# Shaping a nanobody against a DUF2007 domain protein

The starting design is a nanobody (VHH) that lies across the helices of a DUF2007 domain-containing protein from Actinomycetes and runs its CDR3 loop along a strand. Every structure and change in binding here comes from computer prediction, with nothing measured at the bench.

Target: MDVVSVAVVNSRTEADLIAGLLRSHGLKVGVSADDAGGQEPQLQLQGVHVLVAATDEAVARRILAQP

Starting nanobody: EVQLVESGGGLVQPGGSLRLSCAASGFTDDNYYDYWVRQAPGKGLEWVATISSRSGNTYYVDSVKGRFTISRDNAKKSLYLQMNSLRAEDTAVYYCARLAGITIIGGIIQVKDYYRGQGTLVTVSS

Here is the predicted structure of the unmutated complex.
């Protein structure tokens, strides 16, 4: 399953807040810690990522873009 | 200097109501998400509710839907959580939090700043 990053934050706590918001819309959401970055080095170098399935990318972006 | 200050916690019987307030000061960003999160004794932080800064859209964890309402008063720079039909499992320290400095680069939201208040204790007990 392909995943995409929809948000990058400085800490796991911040990522978990964003993940909670997305999960409340029924999305499956992953949070990329140091271990997840080992398979995708660019994720590891940019902070903590909030990941969704590629098929959910447009919905996730729409939810997050409306602060 | 930026601050988030919670108030309104206390002791309440099951089925009762409380209204929590969060006063925000020193913030200059217009694009942010405000949250209520809680930490029950011996547990980790749980996301409770979110309100977006511009659209005013609200979101809740399933366990509080229909009982809690998040709202904001922009003139008073204040965030609120109205808690009705309180249950023992709602006992926790409640924190307001803000994710700010939000930018979108290549469709990815980047968040510069995270703030959380000191918390206010809500105890639901007979």

Residues are numbered sequentially along each chain, not by an antibody scheme. In the binder's CDR3, I108 and I109 follow the target strand from V6 to V8, while L99 and Y114 meet the helix around target E14 and L17. Binder Y33, Y35, W47 and Y59 cover that helix from L17 to H25, and CDR2 gathers around the target's last residue, P67. Each mutant is compared with the current lead, which at first is this design.

## Y114->H

Binder Y114 rests against target T13, E14 and L17. With histidine here, would the binder be predicted to hold on more firmly?

No, about as firmly as before, so the lead stands. H114 keeps only target E14 but forms a hydrogen bond with it, which may offset the lost packing.

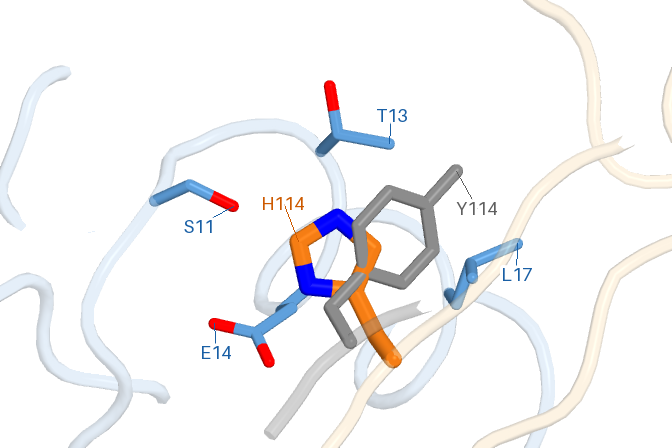
Y114->H beside target T13, E14 and L17, with the old side chain in gray, the new one in orange and target residues in blue. Throughout, dashed lines are the polar contacts of just the one model drawn; the text goes by what most predictions agree on, which may be fewer bonds.

## I109->P

Binder I109 touches target A7 and L64, and its backbone hydrogen-bonds to those of V6 and V8. Is the proline mutant a poorer predicted binder than the current lead?

No, it is about equivalent, and isoleucine stays. Proline has no backbone NH and loses the bond to target V6, but the V8 bond and the side-chain contacts survive and apparently suffice.

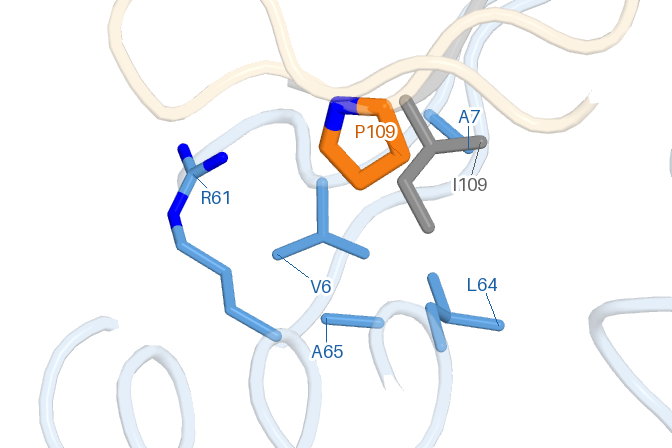
I109->P among target V6, A7 and L64.

## Y33->W, I108->L and I109->L

Binder Y33 touches target L21, L64 and P67 and hydrogen-bonds to the backbone of I63 and L64. Binder I108 lies along target V6 to V8, and binder I109 pairs with that strand while touching A7 and L64. Could these swaps tighten the binder's grip?

Yes, predicted binding improves greatly, and this mutant becomes the lead. W33 keeps the packing without the hydrogen bonds, L108 also reaches target S5, and L109 retains the old contacts. Binder Q110 now meets target V8. A better nonpolar fit is plausible, but no single swap can be credited.

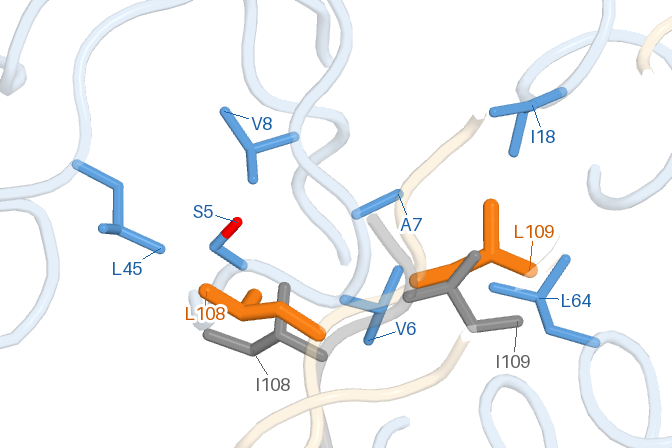
I108->L and I109->L with target S5 to V8, I18 and L64.

## S52->T

Binder S52 sits against target P67. In which direction does threonine shift the predicted affinity?

Upward, and T52 is carried forward. It keeps the contact and adds a hydrogen bond to the backbone of target P67. Its extra methyl group may hold the hydroxyl in a useful orientation.

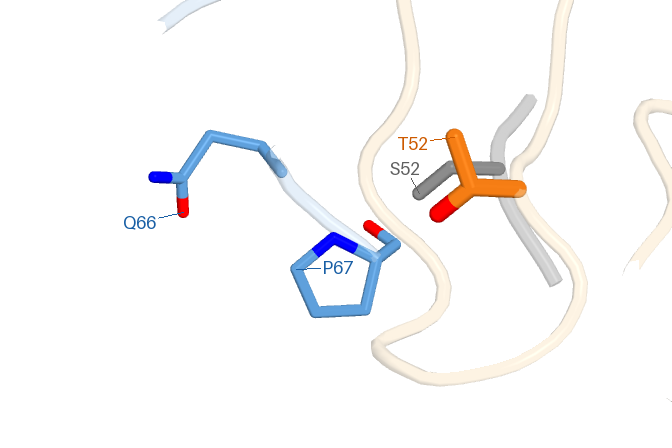
S52->T next to target Q66 and P67.

## L109->Y

In the current lead, binder L109 touches target A7, I18 and L64 and pairs with the backbone of V6 and V8. Is modelled binding up, down or flat with tyrosine?

Far down, so leucine stays. Y109 keeps the pairing and adds hydrogen bonds to the backbone of target L64 and A65, yet it loses target I18, and binder I104 parts from target A65. The ring is probably too bulky for the space between strand and helices.

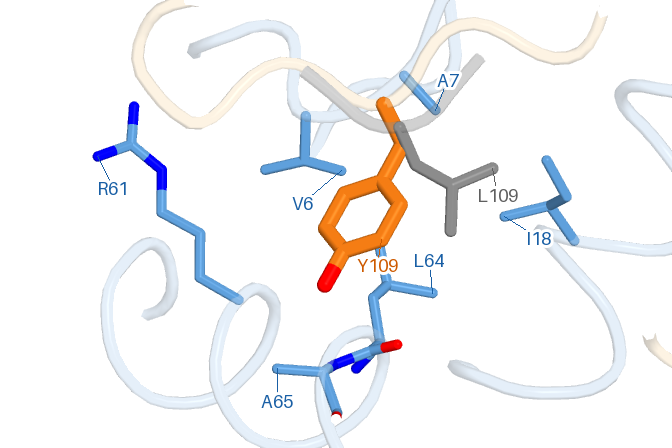
L109->Y among target A7, I18, L64 and A65.

## Y114->H in the current lead

Binder Y114 still touches target T13, E14 and L17, though the design has changed elsewhere. True or false: histidine would now favor predicted binding.

False; it disfavors it, and tyrosine stays. H114 touches target T13 and E14 but misses L17, while binder W47 picks up target L21. The earlier histidine's hydrogen bond to target E14 is absent, which may be why the same swap now has a cost.

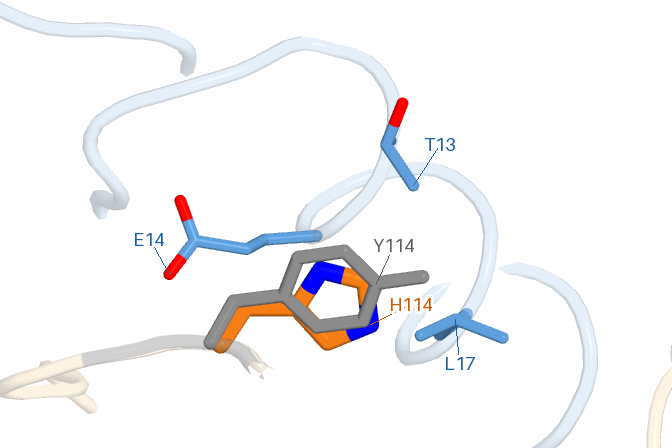
Y114->H against target T13, E14 and L17.

## L108->I

Binder L108 lies along target S5 to V8. Would a return to isoleucine give a firmer predicted hold?

No, the hold is about the same, and the lead keeps leucine. I108 covers the same stretch, although binder Q110 loses target V8. This suggests that the earlier triple swap owed its gain mainly to position 33, position 109 or both.

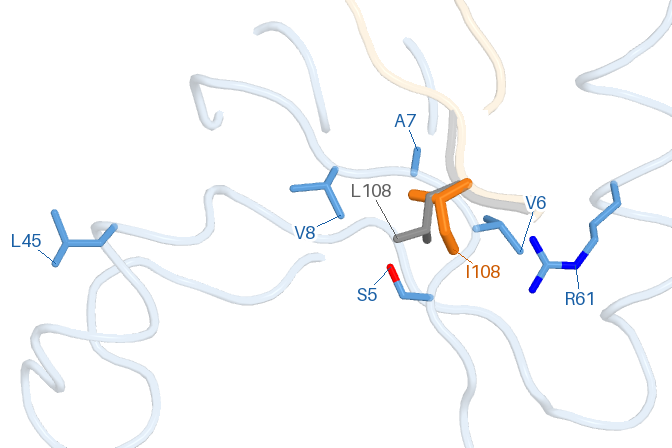
L108->I along target S5 to V8, with L45 and R61.

## W33->E, T52->Y and Y59->K

Binder W33 touches target L21 and L64, binder T52 hydrogen-bonds to target P67, and binder Y59 meets target L21 and H25. Is this mutant expected to be a poorer binder than the current lead?

Yes, far poorer, and it is dropped. The prediction cannot place it reliably, so no new contacts can be read. Charges around nonpolar target L21 and a large ring beside P67 could each do harm, but their effects cannot be separated.

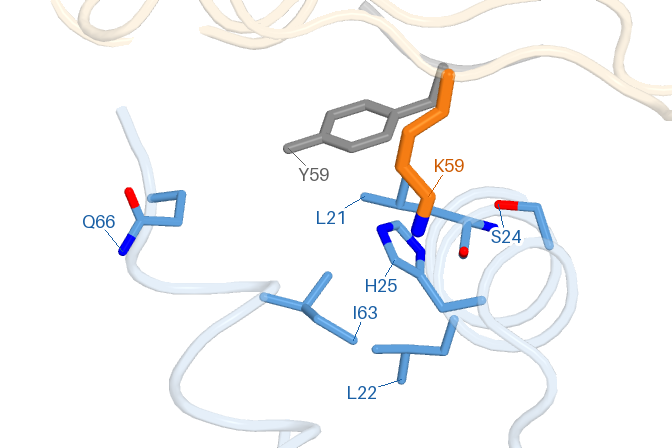
Y59->K near target L21, S24 and H25, with the mutant laid onto the earlier design's pose.

## I104->V, G107->E and Y114->L

Binder I104 touches target A65, binder G107 grazes target V6 and R61, and binder Y114 covers target T13, E14 and L17. Could these swaps strengthen binding?

No, they are predicted to weaken it, and none is kept. V104 has no consistent contact, and L114 loses target L17 while gaining a backbone hydrogen bond to E14. E107 forms a salt bridge and a backbone hydrogen bond with target R61, but lies near the like charge of target E57. Lost packing, repulsion or both may outweigh the gains.

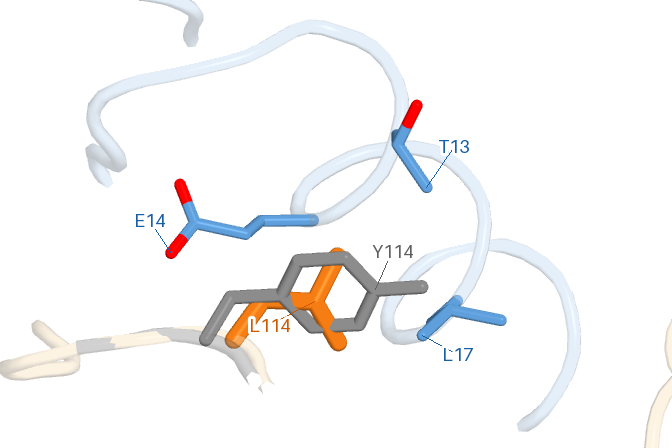
Y114->L beside target T13, E14 and L17.

## L108->D

Binder L108 spans target S5 to V8. Which way does aspartate move the computed affinity?

Steeply downward, so leucine remains. D108 forms a salt bridge with target R61 but keeps only V6 on the strand. Binder I104 and Q110 also lose target A65 and V8, respectively. A surface ion pair seems a poor trade for nonpolar coverage of the strand.

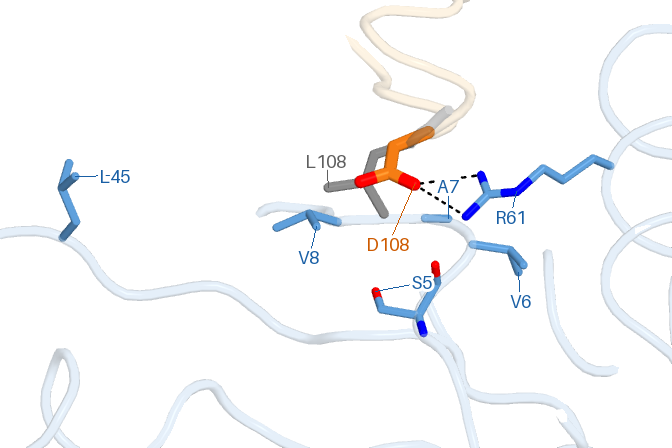
L108->D with target S5 to V8 and R61.

## Y59->R

Binder Y59 leans on target L21 and H25. Does arginine leave predicted binding up, down or flat?

Flat, and the lead is unchanged. R59 keeps those contacts and also reaches target S24, hydrogen-bonding to its side chain and backbone. Arginine's long hydrocarbon stem probably stands in for the ring, while bonds that compete with water may add little.

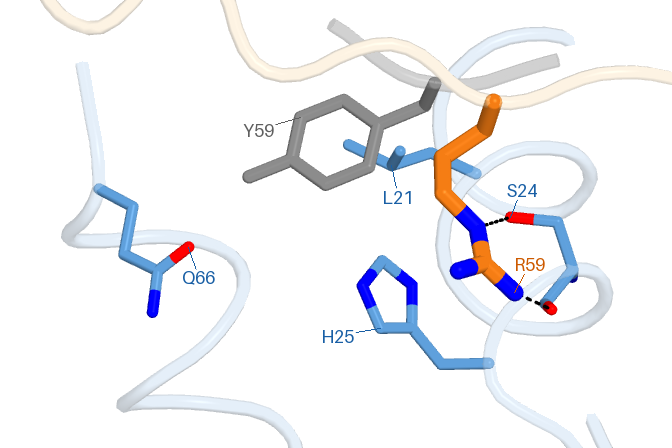
Y59->R beside target L21, S24 and H25.

## L109->D

Binder L109 sits among target A7, I18 and L64, with its backbone paired to the strand. True or false: aspartate would favor binding.

False; it is predicted to disfavor binding heavily, and leucine stays. No trustworthy arrangement of the complex emerges. The likely cause is the cost of stripping water from a charge to bury it among nonpolar side chains.

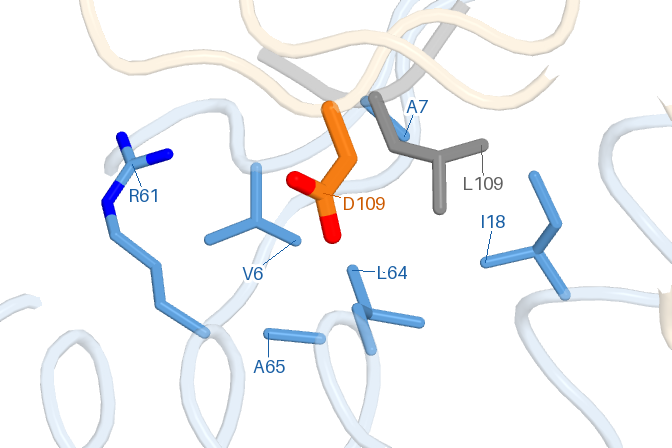
L109->D with target A7, I18 and L64.

## Y35->W

Binder Y35 touches target L17. Would tryptophan make the modelled binder hold on more firmly?

No, less firmly, and the swap is set aside. W35 touches target L17 and L21, but binder L99 and Y114 both lose target L17. The larger ring appears to crowd its neighbors off the helix.

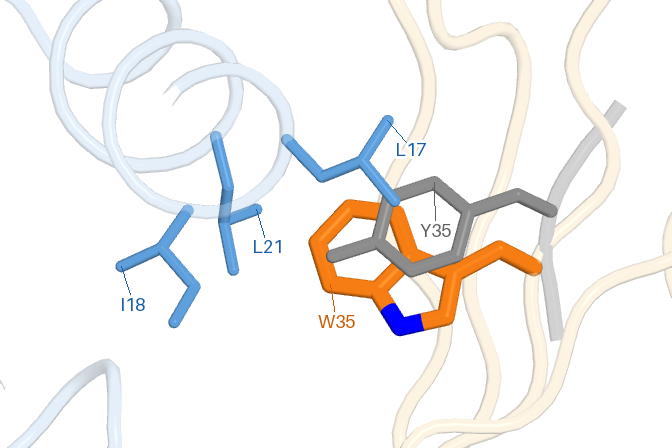
Y35->W against target L17, I18 and L21.

## S55->V

Binder S55 lies against target P67. Is the valine mutant a poorer predicted binder than the current lead?

No, it is about equivalent, and serine is retained. V55 touches target P67 as well, which suggests that the serine hydroxyl contributes little.

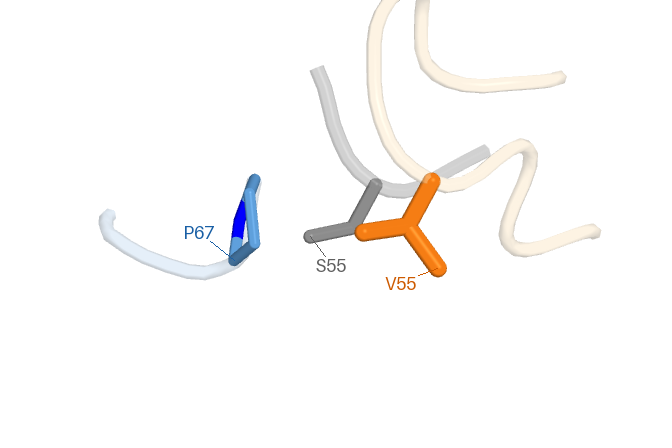
S55->V next to target P67.

## Y35->L

Binder Y35 rests its ring on target L17. Could leucine strengthen binding?

Yes, it is predicted to, and this mutant becomes the lead. L35 still touches target L17. Binder V37 and W47 now reach that residue too, although binder L99 leaves it, and W47 also gains target L21. A smaller side chain may let the framework settle against the helix, which fits the setback with tryptophan.

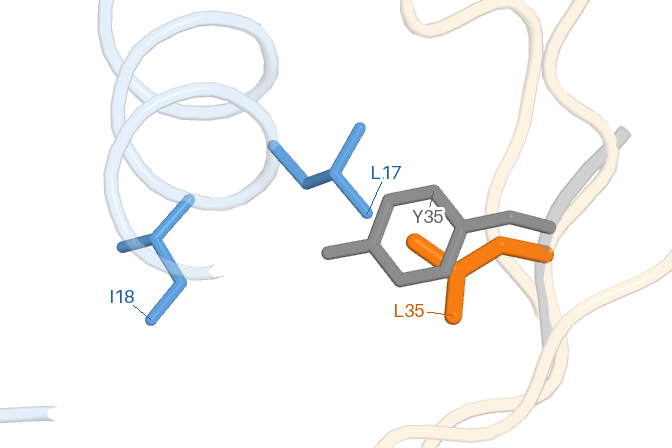
Y35->L beside target L17 and I18.

## Y59->R, G107->D and Y114->N

Binder Y59 now touches target L21, H25 and Q66. The backbone of binder G107 hydrogen-bonds to target R61, and binder Y114 covers target T13, E14 and L17. In which direction do these swaps shift the expected affinity?

Sharply downward, and the lead stands. The mutant's placement is too uncertain for contacts to explain the drop. Y59->R alone was neutral in the previous lead, so suspicion falls on the other swaps, though neither is isolated.

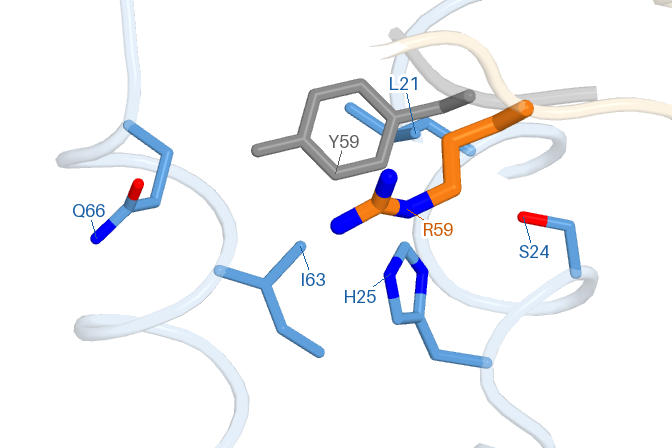
Y59->R near target L21, H25 and Q66.

## L109->Y alongside L35

Binder L109 touches target A7 and L64 and pairs with V6 and V8. Now that the binder carries L35, is predicted binding up, down or flat with tyrosine at 109?

Far down again, so leucine stays. Y109 keeps these contacts and hydrogen-bonds to the backbone of target L64. Binder K112 gains a backbone hydrogen bond to target N10, while binder N57 loses its bond to target P67. These changes hint that the ring shifts how the binder sits.

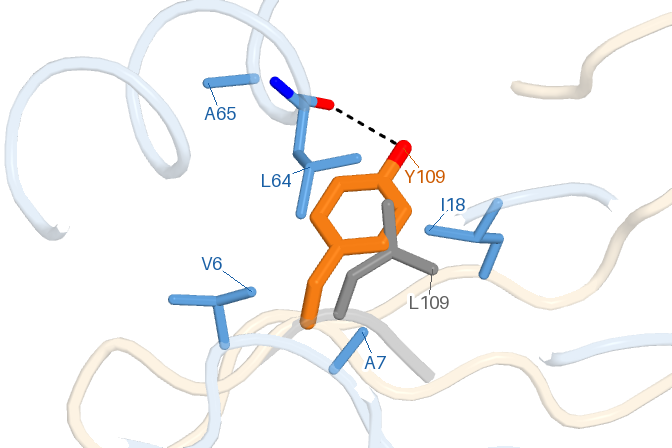
L109->Y among target V6, A7, I18 and L64.

## T52->S, G106->N and L109->F

Binder T52 hydrogen-bonds to target P67, binder G106 brushes target R61, and binder L109 touches target A7 and L64. True or false: these swaps would favor predicted binding.

False; they strongly disfavor it, and none is kept. S52 only skims target Q66 and P67, and binder S55 and N57 lose contacts with P67. N106 stays at the margin of target R61. F109 keeps the strand pairing and packing and adds target I18, while binder K112 gains a backbone hydrogen bond to target N10. A loosened CDR2 and an oversized ring at 109 would both fit earlier mutants, but their shares are unknown.

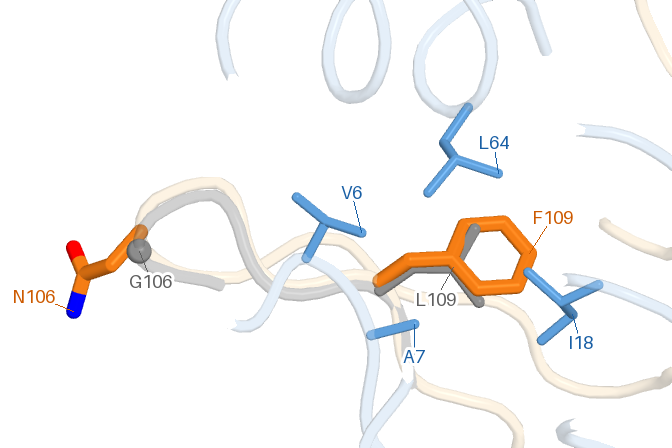
L109->F and G106->N with target V6, A7, I18 and L64.

## The final design

The best design carries Y33->W, Y35->L, S52->T, I108->L and I109->L. It is predicted to bind far better than the starting nanobody, and its interface is modelled with confidence.

Final nanobody: EVQLVESGGGLVQPGGSLRLSCAASGFTDDNYWDLWVRQAPGKGLEWVATITSRSGNTYYVDSVKGRFTISRDNAKKSLYLQMNSLRAEDTAVYYCARLAGITIIGGLLQVKDYYRGQGTLVTVSS

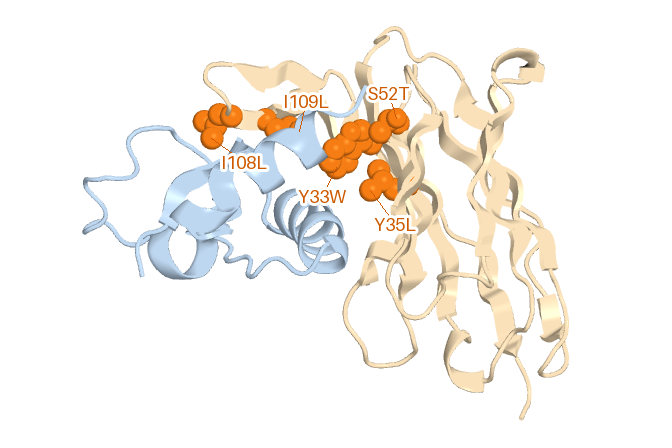
The final complex, with the target in pale blue, the binder in pale orange and the side chains that differ from the start as orange spheres.

## What this target wants from a binder

Along the target strand, the predictions favor backbone pairing backed by aliphatic side chains. Leucine and isoleucine serve about equally at binder position 108, and leucine suits 109, between target A7 and L64. Aspartate at either position fares very poorly, as does every mutant with an aromatic ring at 109.

Over the target helices, they favor nonpolar coverage of the right size. Tryptophan at binder position 33 spans target L21 and L64, though its benefit is never isolated. At 35, leucine does better than larger rings, apparently leaving room for binder V37 and W47. Position 114 is best left as tyrosine, which reaches target L17, while 59 accepts tyrosine or arginine.

At target P67, they favor threonine at binder position 52, small and able to donate a hydrogen bond, while 55 tolerates serine or valine. Throughout, the trade to avoid is giving up nonpolar fit for a new hydrogen bond or salt bridge, since those additions repeatedly fail to raise predicted affinity when packing is lost.